The target was a DUF1697 domain-containing protein from Chitinophagaceae. Its binding site combined strand and helix residues with several loops, and the binder was a helical miniprotein of 63 residues. All structures and outcomes described here came from prediction, not measurement.

Target sequence: MTRYVAFLRAVNVGGRQVKMEVLRELFSQAGFKNVKTYIQSGNVIFDSSSKDCASLENKIEQLLLKNLGFDVPTCIRSTAELSAVVDNTPFPGIIPNKELQIYVAFLQTWPGKEAIAILETMQNDIETYRINGREVYVLTKKIEGGNPFSNNFLEKKLRLVATTRNWATIQKVLL

Starting binder: GYYSEYEVEQIRADLRRRGVEVTPEQARAAAAAGYLVIELDDIIVQHTAEELREFVDFVMANR

This is the structural model for those sequences.
């Protein structure tokens, strides 16, 4: 059994309301084991014997579409992958505080060279972007002015599906 | 909830940076719907300004 976290994109806003208990029931009825949720942002922790992440994502997206009636793009990572995300931070020694935040955007697909090149053009004095594998790390200053990072902004720039969580959420789902 | 004035102003500042102006009452309602400030930050970063305004309207109507 491998432990996974499913990061559901953009639930519980804009008329797309889903109770966490409904998510737990759906995942359990689909045959996933030890199903838990963490906070309202759509983090579902589960065990599966499958090692085929793309197939699991498709299964989960089909499950959610069938039972909720709308698309919920989903990115999954094993807890081993998430531990590596934390351990291999491109921002060593930096801890989010009142002046700084760290986000990780999980890409659904592997980025091509074009997406990586676009990401480099996005660097500015407020936001530092770093990519490793299918993760985009964002270190951002909490200052006024400009148009700060968001998941939607990243998706539009890269033309890739992503779901974003703050640093504390990523660490909490590993506990 | 149990949100300090400091926490409320942090929420308002984050939304303002993203083009969403809210009152302290609206910020408290949004925080209460999210339960924790860290949880609300995940919601905020995930959405457009228009979606966040709709979210705020929804939580106010249902508080």
């Amino acid at each position: 059994m491998t432990r996974y976290v499913a990061f559901l994109r953009a639930v519980n806003v804009g008329g797309r309301q889903v109770k966490m208990e409904v998510l737990r029931e759906l995942f359990s009825q689909a045959g996933f084991k030890n199903v838990k949720t963490y906070i309202q942002s759509g983090n579902v922790i589960f065990d599966s014997s499958s090692k085929d992440c793309a197939s699991l994502e498709n299964k989960i997206e089909q499950l959610l579409l069938k039972n909720l009636g709308f698309d919920v793009p989903t990115c999954i990572r094993s807890t081993a992958e998430l531990s590596a995300v934390v351990d291999n931070t491109p921002f060593p020694g930096i801890i989010p505080n009142k002046e700084l935040q760290i986000y990780v955007a999980f890409l659904q697909t592997w980025p091509g060279k074009e997406a990586i090149a676009i990401l480099e053009t996005m660097q500015n004095d407020i936001e530092t972007y770093r990519i490793n594998g299918r993760e985009v790390y964002v270190l951002t200053k909490k200052i006024e002015g400009g148009n700060p990072f968001s998941n939607n902004f990243l998706e539009k720039k890269l033309r890739l599906v992503a779901t974003t969580r703050n640093w504390a959420t990523i660490q909490k789902v590993l506990l | 909830g149990y949100y300090s004035e400091y926490e409320v102003e942090q929420i308002r500042a984050d939304l303002r940076r993203r083009g969403v102006e809210v009152t302290p009452e609206q910020a408290r309602a949004a925080a209460a719907a999210g339960y924790l400030v860290i949880e609300l930050d995940d919601i905020i970063v995930q959405h457009t300004a228009e979606e966040l305004r709709e979210f705020v309207d929804f939580v106010m109507a249902n508080r």

The binder's third helix supplied much of the starting interface. Its D41 and D42 hydrogen-bonded to the target around N166, while its V45 rested against target Y103, F149 and T164. Arginines on the first helix met the target loop spanning K142 to F149, and phenylalanines on the fourth met target V13 and Q17. Each trial was compared with the working design, the best binder found up to that point.

Trial 1 changed R to M at position 17, H to Y at 47 and E to F at 54, which was predicted to render the binder less potent. Binder R17 had lain against target K142 and I143, whereas methionine found no lasting partner. Binder Y47 only grazed target V13, and F54 made no steady contact. The whole binder also sat differently, making blame hard to assign.

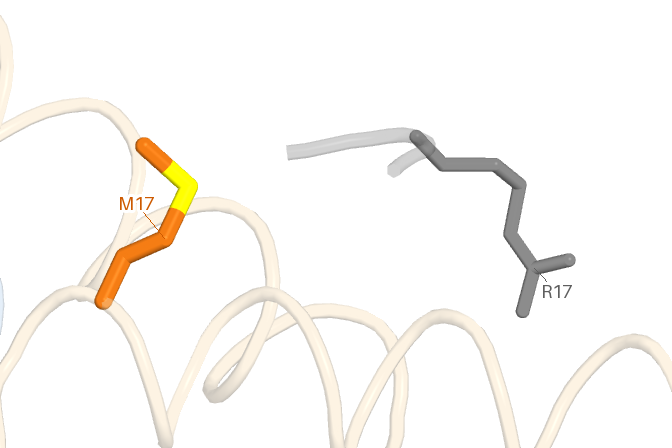
R to M at position 17, with the old binder laid onto the new pose, the old side chain gray and the new orange; target residues, otherwise blue, are too distant to appear. Each close-up shows one of several predicted models, with close polar atoms joined by dashes; only those that persist from model to model count as bonds in the text.

In trial 2, the model estimated that Q to E at position 10, V to A at 45 and H to M at 47 greatly diminished binding. The variant could not be placed reliably on the target. Shrinking binder V45 plausibly removed packing against the target's Y103 and F149 rings, although the replaced histidine had also touched target A10 and V13.

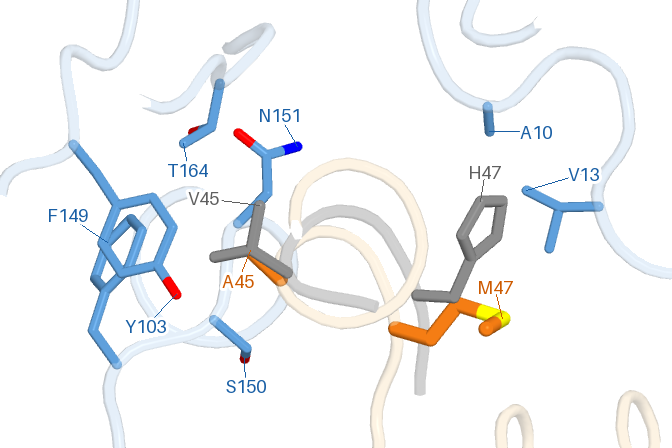
V to A at position 45 and H to M at 47, with target A10, V13, Y103 and F149.

With V to F at position 45 and E to A at 54 in trial 3, the binder's predicted hold loosened sharply. Again no dependable arrangement emerged. Binder E54 had merely brushed target G14, so the likelier cause was a phenyl ring too large for the space valine had occupied.

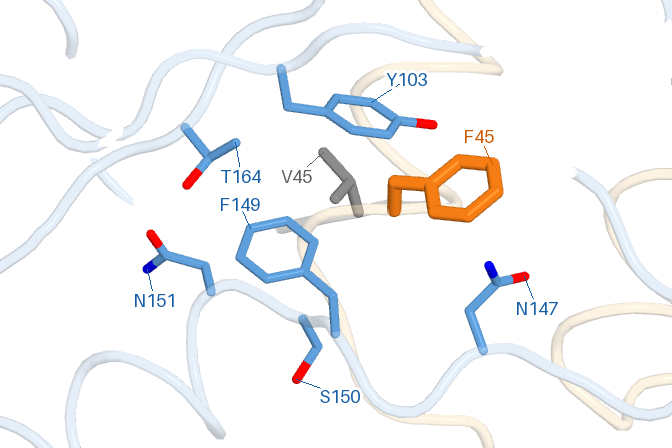
V to F at position 45, among target Y103, F149, N151 and T164.

For trial 4, D to L at position 42 and Q to D at 46, the computed verdict was much worse binding. The binder's placement was uncertain, but leucine could not have reproduced the side-chain hydrogen bonds from binder D42 to target N166 and T169. Aspartate may also have been too short to reach the backbone of target T164 as glutamine had.

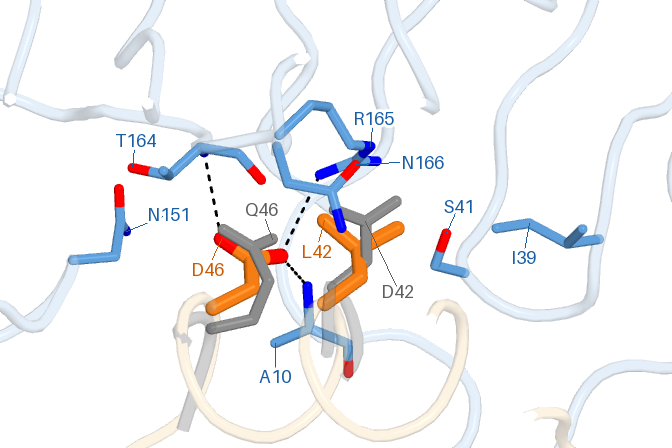
D to L at position 42 and Q to D at 46, with target N151, T164, R165 and N166.

Trial 5, R to F at position 18 and I to Y at 38, left the binder less potent in the model. Binder F18 still leaned on target P148 but lacked arginine's hydrogen bond to the F149 backbone. The new tyrosine bonded to the target's own Y38 while giving up packing against A168. Binder E39 and Q46 also lost hydrogen bonds, so the losses apparently outweighed the gains.

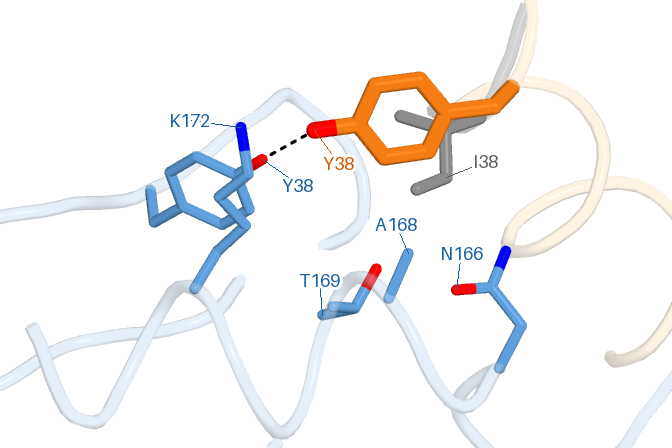
I to Y at position 38, near target Y38, N166 and A168.

Trial 6 paired V to A at position 45 with H to Y at 47, and estimated binding fell steeply. Binder A45 kept the backbone hydrogen bond to target N151 and the contact with Y103, but no longer reached F149 or T164. Binder Y47 added a bond to the target A10 backbone. As in trial 2, alanine seemed too small, though it was never tested alone.

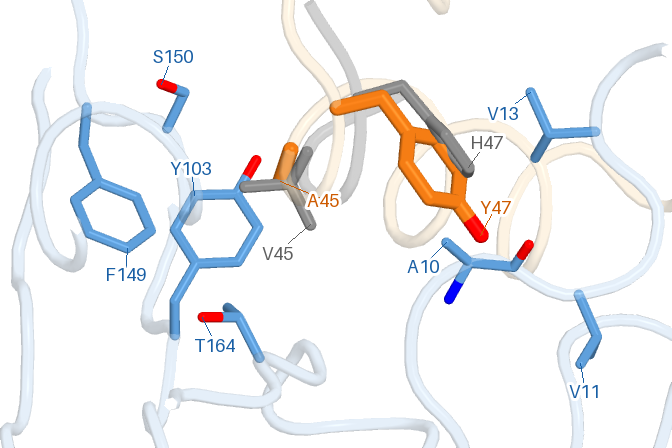
V to A at position 45 and H to Y at 47, with target A10, Y103, F149 and T164.

With I to V at position 43 and F to L at 55 in trial 7, the modelled grip slackened greatly, and no convincing complex formed. Binder F55 had pressed against target V13, which binder I43 also lightly touched. Trimming both may have left that hydrophobic side chain poorly covered or weakened the binder's own core.

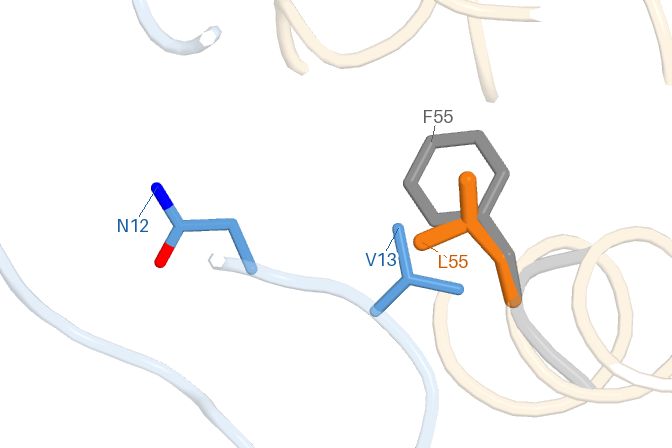
F to L at position 55 beside target N12 and V13, with the variant laid onto the earlier pose.

For trial 8, I to D at position 38 and F to E at 58, the predicted verdict was improved binding. Binder D38 preserved both the backbone hydrogen bond to target N166 and the packing against A168, suggesting that a hydrophobic side chain was unnecessary there. Binder E58 replaced packing against target Q17 with a hydrogen bond. That may have helped, but binder R18 and T48 lost contacts, and neither mutation could be credited separately. This variant replaced the starting binder as the working design.

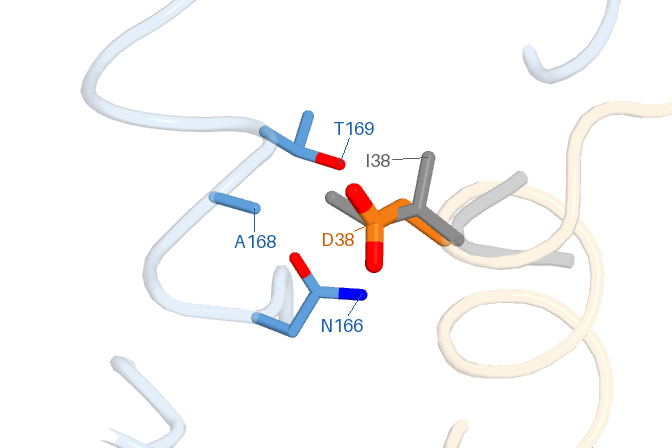
I to D at position 38, with target N166, A168 and T169.

Trial 9 changed L to S at position 36, E to R at 50 and E to Y at 58, rendering the binder more potent by prediction. Binder S36 gave up leucine's contact with target I39, position 50 still had no steady partner, and Y58 restored aromatic packing against target Q17. Farther away, binder Y6, D14 and R17 gained hydrogen bonds to the backbones of target K98, N147 and G145, respectively, so the benefit may have been indirect. All three mutations were carried forward.

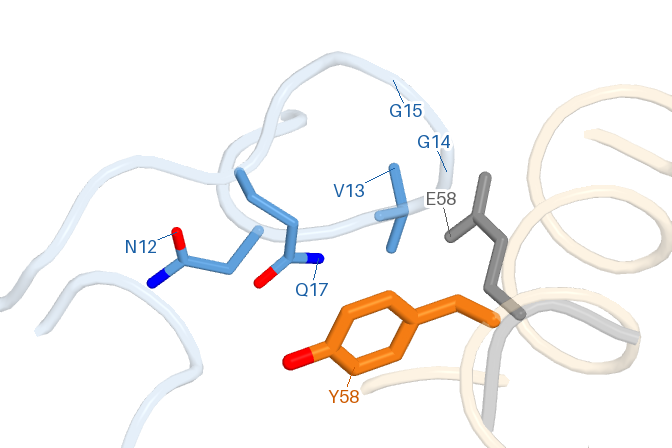
E to Y at position 58, with target G14, G15 and Q17.

In trial 10, Y to Q at position 6, D to E at 14 and D to S at 41 were estimated to diminish binding severely. Binder D41 had hydrogen-bonded to target Q101, Y103 and N166, which the shorter serine scarcely reached. The other two mutations removed bonds to the backbones of target K98 and N147, so each change probably cost something.

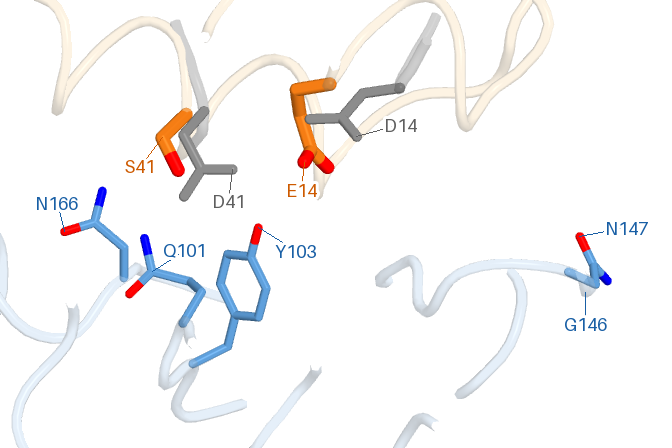
D to S at position 41 and D to E at 14, with target Q101, Y103, N147 and N166.

With Q to E at position 46 and H to G at 47 in trial 11, the predicted hold tightened. Binder E46 retained glutamine's bond to the target T164 backbone and added a salt bridge with target R165, plus hydrogen bonds to T163 and the A10 backbone. Binder H47 had by now only skimmed the target; after the change, the backbones of binder E46 and G47 both bonded to target N152. The negative charge evidently suited the nearby arginine, and glycine may have let the loop settle closer. Both mutations entered the working design.

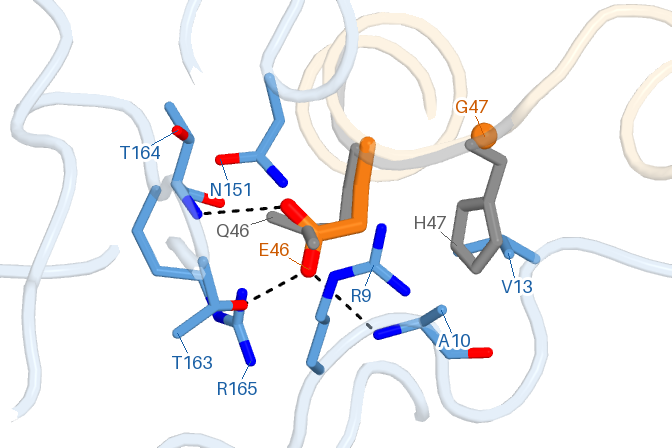
Q to E at position 46 and H to G at 47, with target A10, T163, T164 and R165.

For trial 12, R to Q at position 18, G to S at 47 and E to Q at 51, the model's verdict was far weaker binding. Binder Q18 still bonded to the target F149 backbone but lost arginine's contacts with N147 and S150. Binder S47 lacked glycine's bond to target N152, and Q51 touched target V13 but no longer G14. The damage appeared spread across the site.

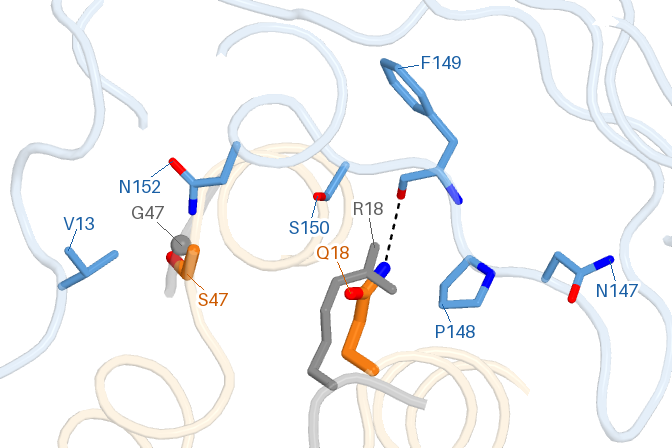
R to Q at position 18 and G to S at 47, with target N147, F149, S150 and N152.

Trial 13, D to N at position 14, L to K at 52 and F to Y at 55, was expected to make the binder much less potent. Binder N14 lost aspartate's bond to target N147, and Y55 no longer lay against target V13 and G14. A hydroxyl may have been unwelcome on that nonpolar patch, and lysine in place of leucine could have unsettled the fourth helix.

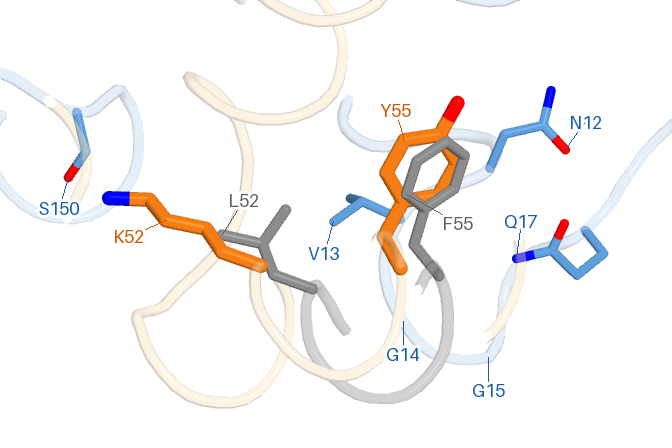
F to Y at position 55 and L to K at 52, with target N12, V13, G14 and S150.

In trial 14, the model estimated that D to N at position 41 and D to S at 42 sharply reduced binding. Of the aspartates' hydrogen-bond partners, binder N41 kept only target Y103, and binder S42 only target N166. Asparagine resembles aspartate in size but trades a charged acceptor oxygen for a donor group, which suggested that this network depended on carboxylate chemistry as well as reach.

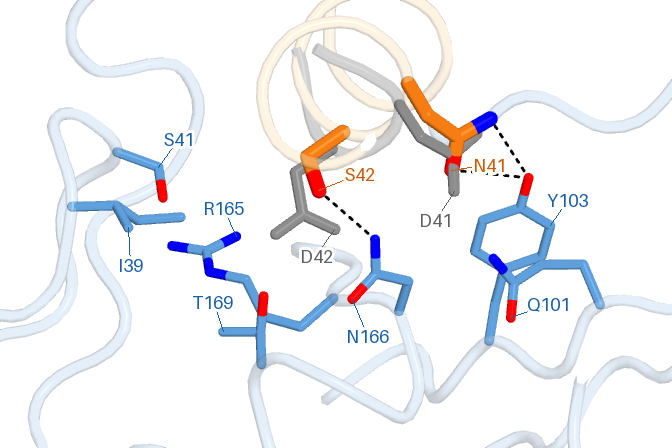
D to N at position 41 and D to S at 42, with target Q101, Y103, N166 and T169.

With R to H at position 17, E to M at 39 and E to R at 46 in trial 15, the computed hold loosened. Binder H17 engaged the target loop from I143 to P148, and binder M39 maintained contact with target I39. Binder R46 found new backbone partners in target L8, R9 and S41, but put a positive charge beside target R165. Exchanging a salt bridge for repulsion was the most plausible cause.

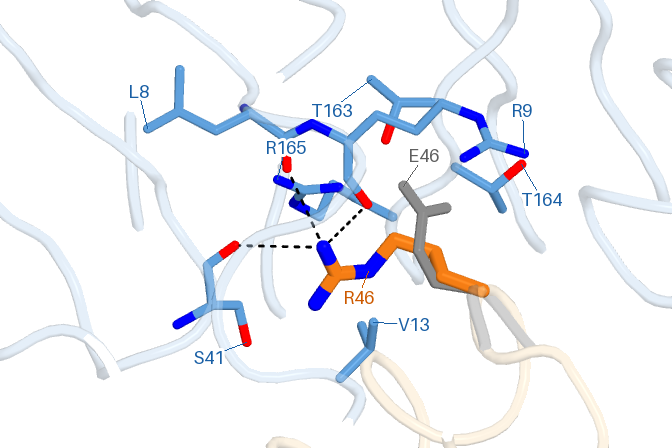
E to R at position 46, with target L8, R9, S41 and R165.

For trial 16, A to Y at position 13 and G to D at 47, the predicted verdict was greatly worsened binding. Binder Y13 gained packing and hydrogen bonds with target I143 and E144, while binder D47 bonded to target N12 instead of N152. However, binder Q10, D14 and R17 lost bonds to the target backbone, perhaps because the bulky tyrosine displaced the loop they held.

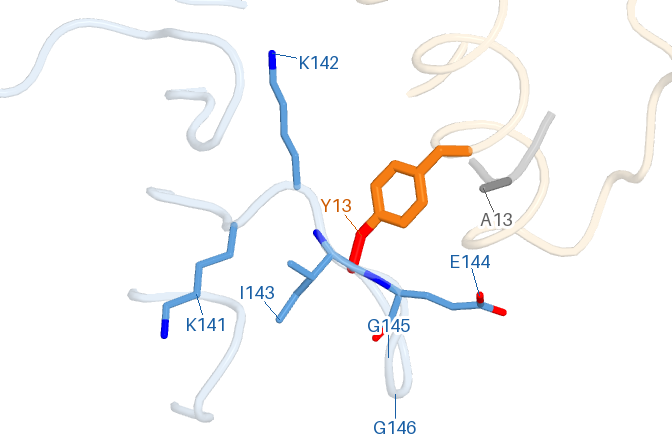
A to Y at position 13, with target I143, E144 and G145.

The best design overall came from trial 11 and was predicted to bind far better than the start, with a confidently modelled interface. It carried S36, D38, E46, G47, R50 and Y58.

Final binder: GYYSEYEVEQIRADLRRRGVEVTPEQARAAAAAGYSVDELDDIIVEGTARELREFVDYVMANR

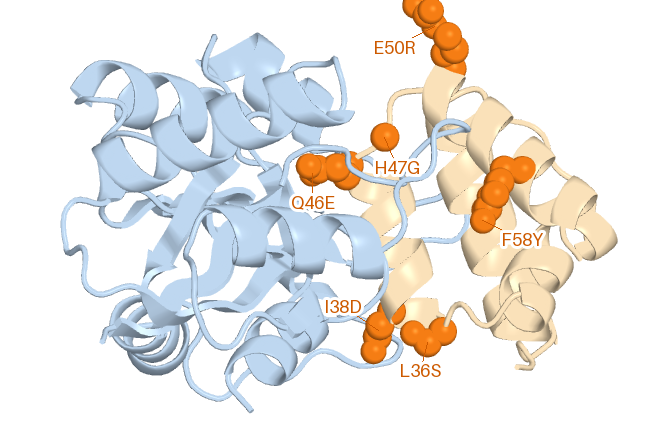
The final complex, with the target pale blue, the binder pale orange and side chains differing from the start as orange spheres.

The predictions favored an acidic third helix on the binder: aspartates at 41 and 42 for target Q101, Y103, N166 and T169, and glutamate at 46 for target R165 and T163. They preferred a medium-sized valine at 45 against target Y103 and F149, with glycine at 47 beside target N152. On the flanks, binder D14, R17 and R18 bonded to target loop backbone, binder I43 and F55 covered target V13, and binder Y58 rested on target Q17.

Disfavored designs shrank or enlarged binder V45, removed the carboxylates at 41 and 42, put arginine at 46, or replaced R18, G47 or F55. Because mutations always came in groups, these preferences remained inferences, but new contacts did not rescue variants that disturbed the third helix's central ones.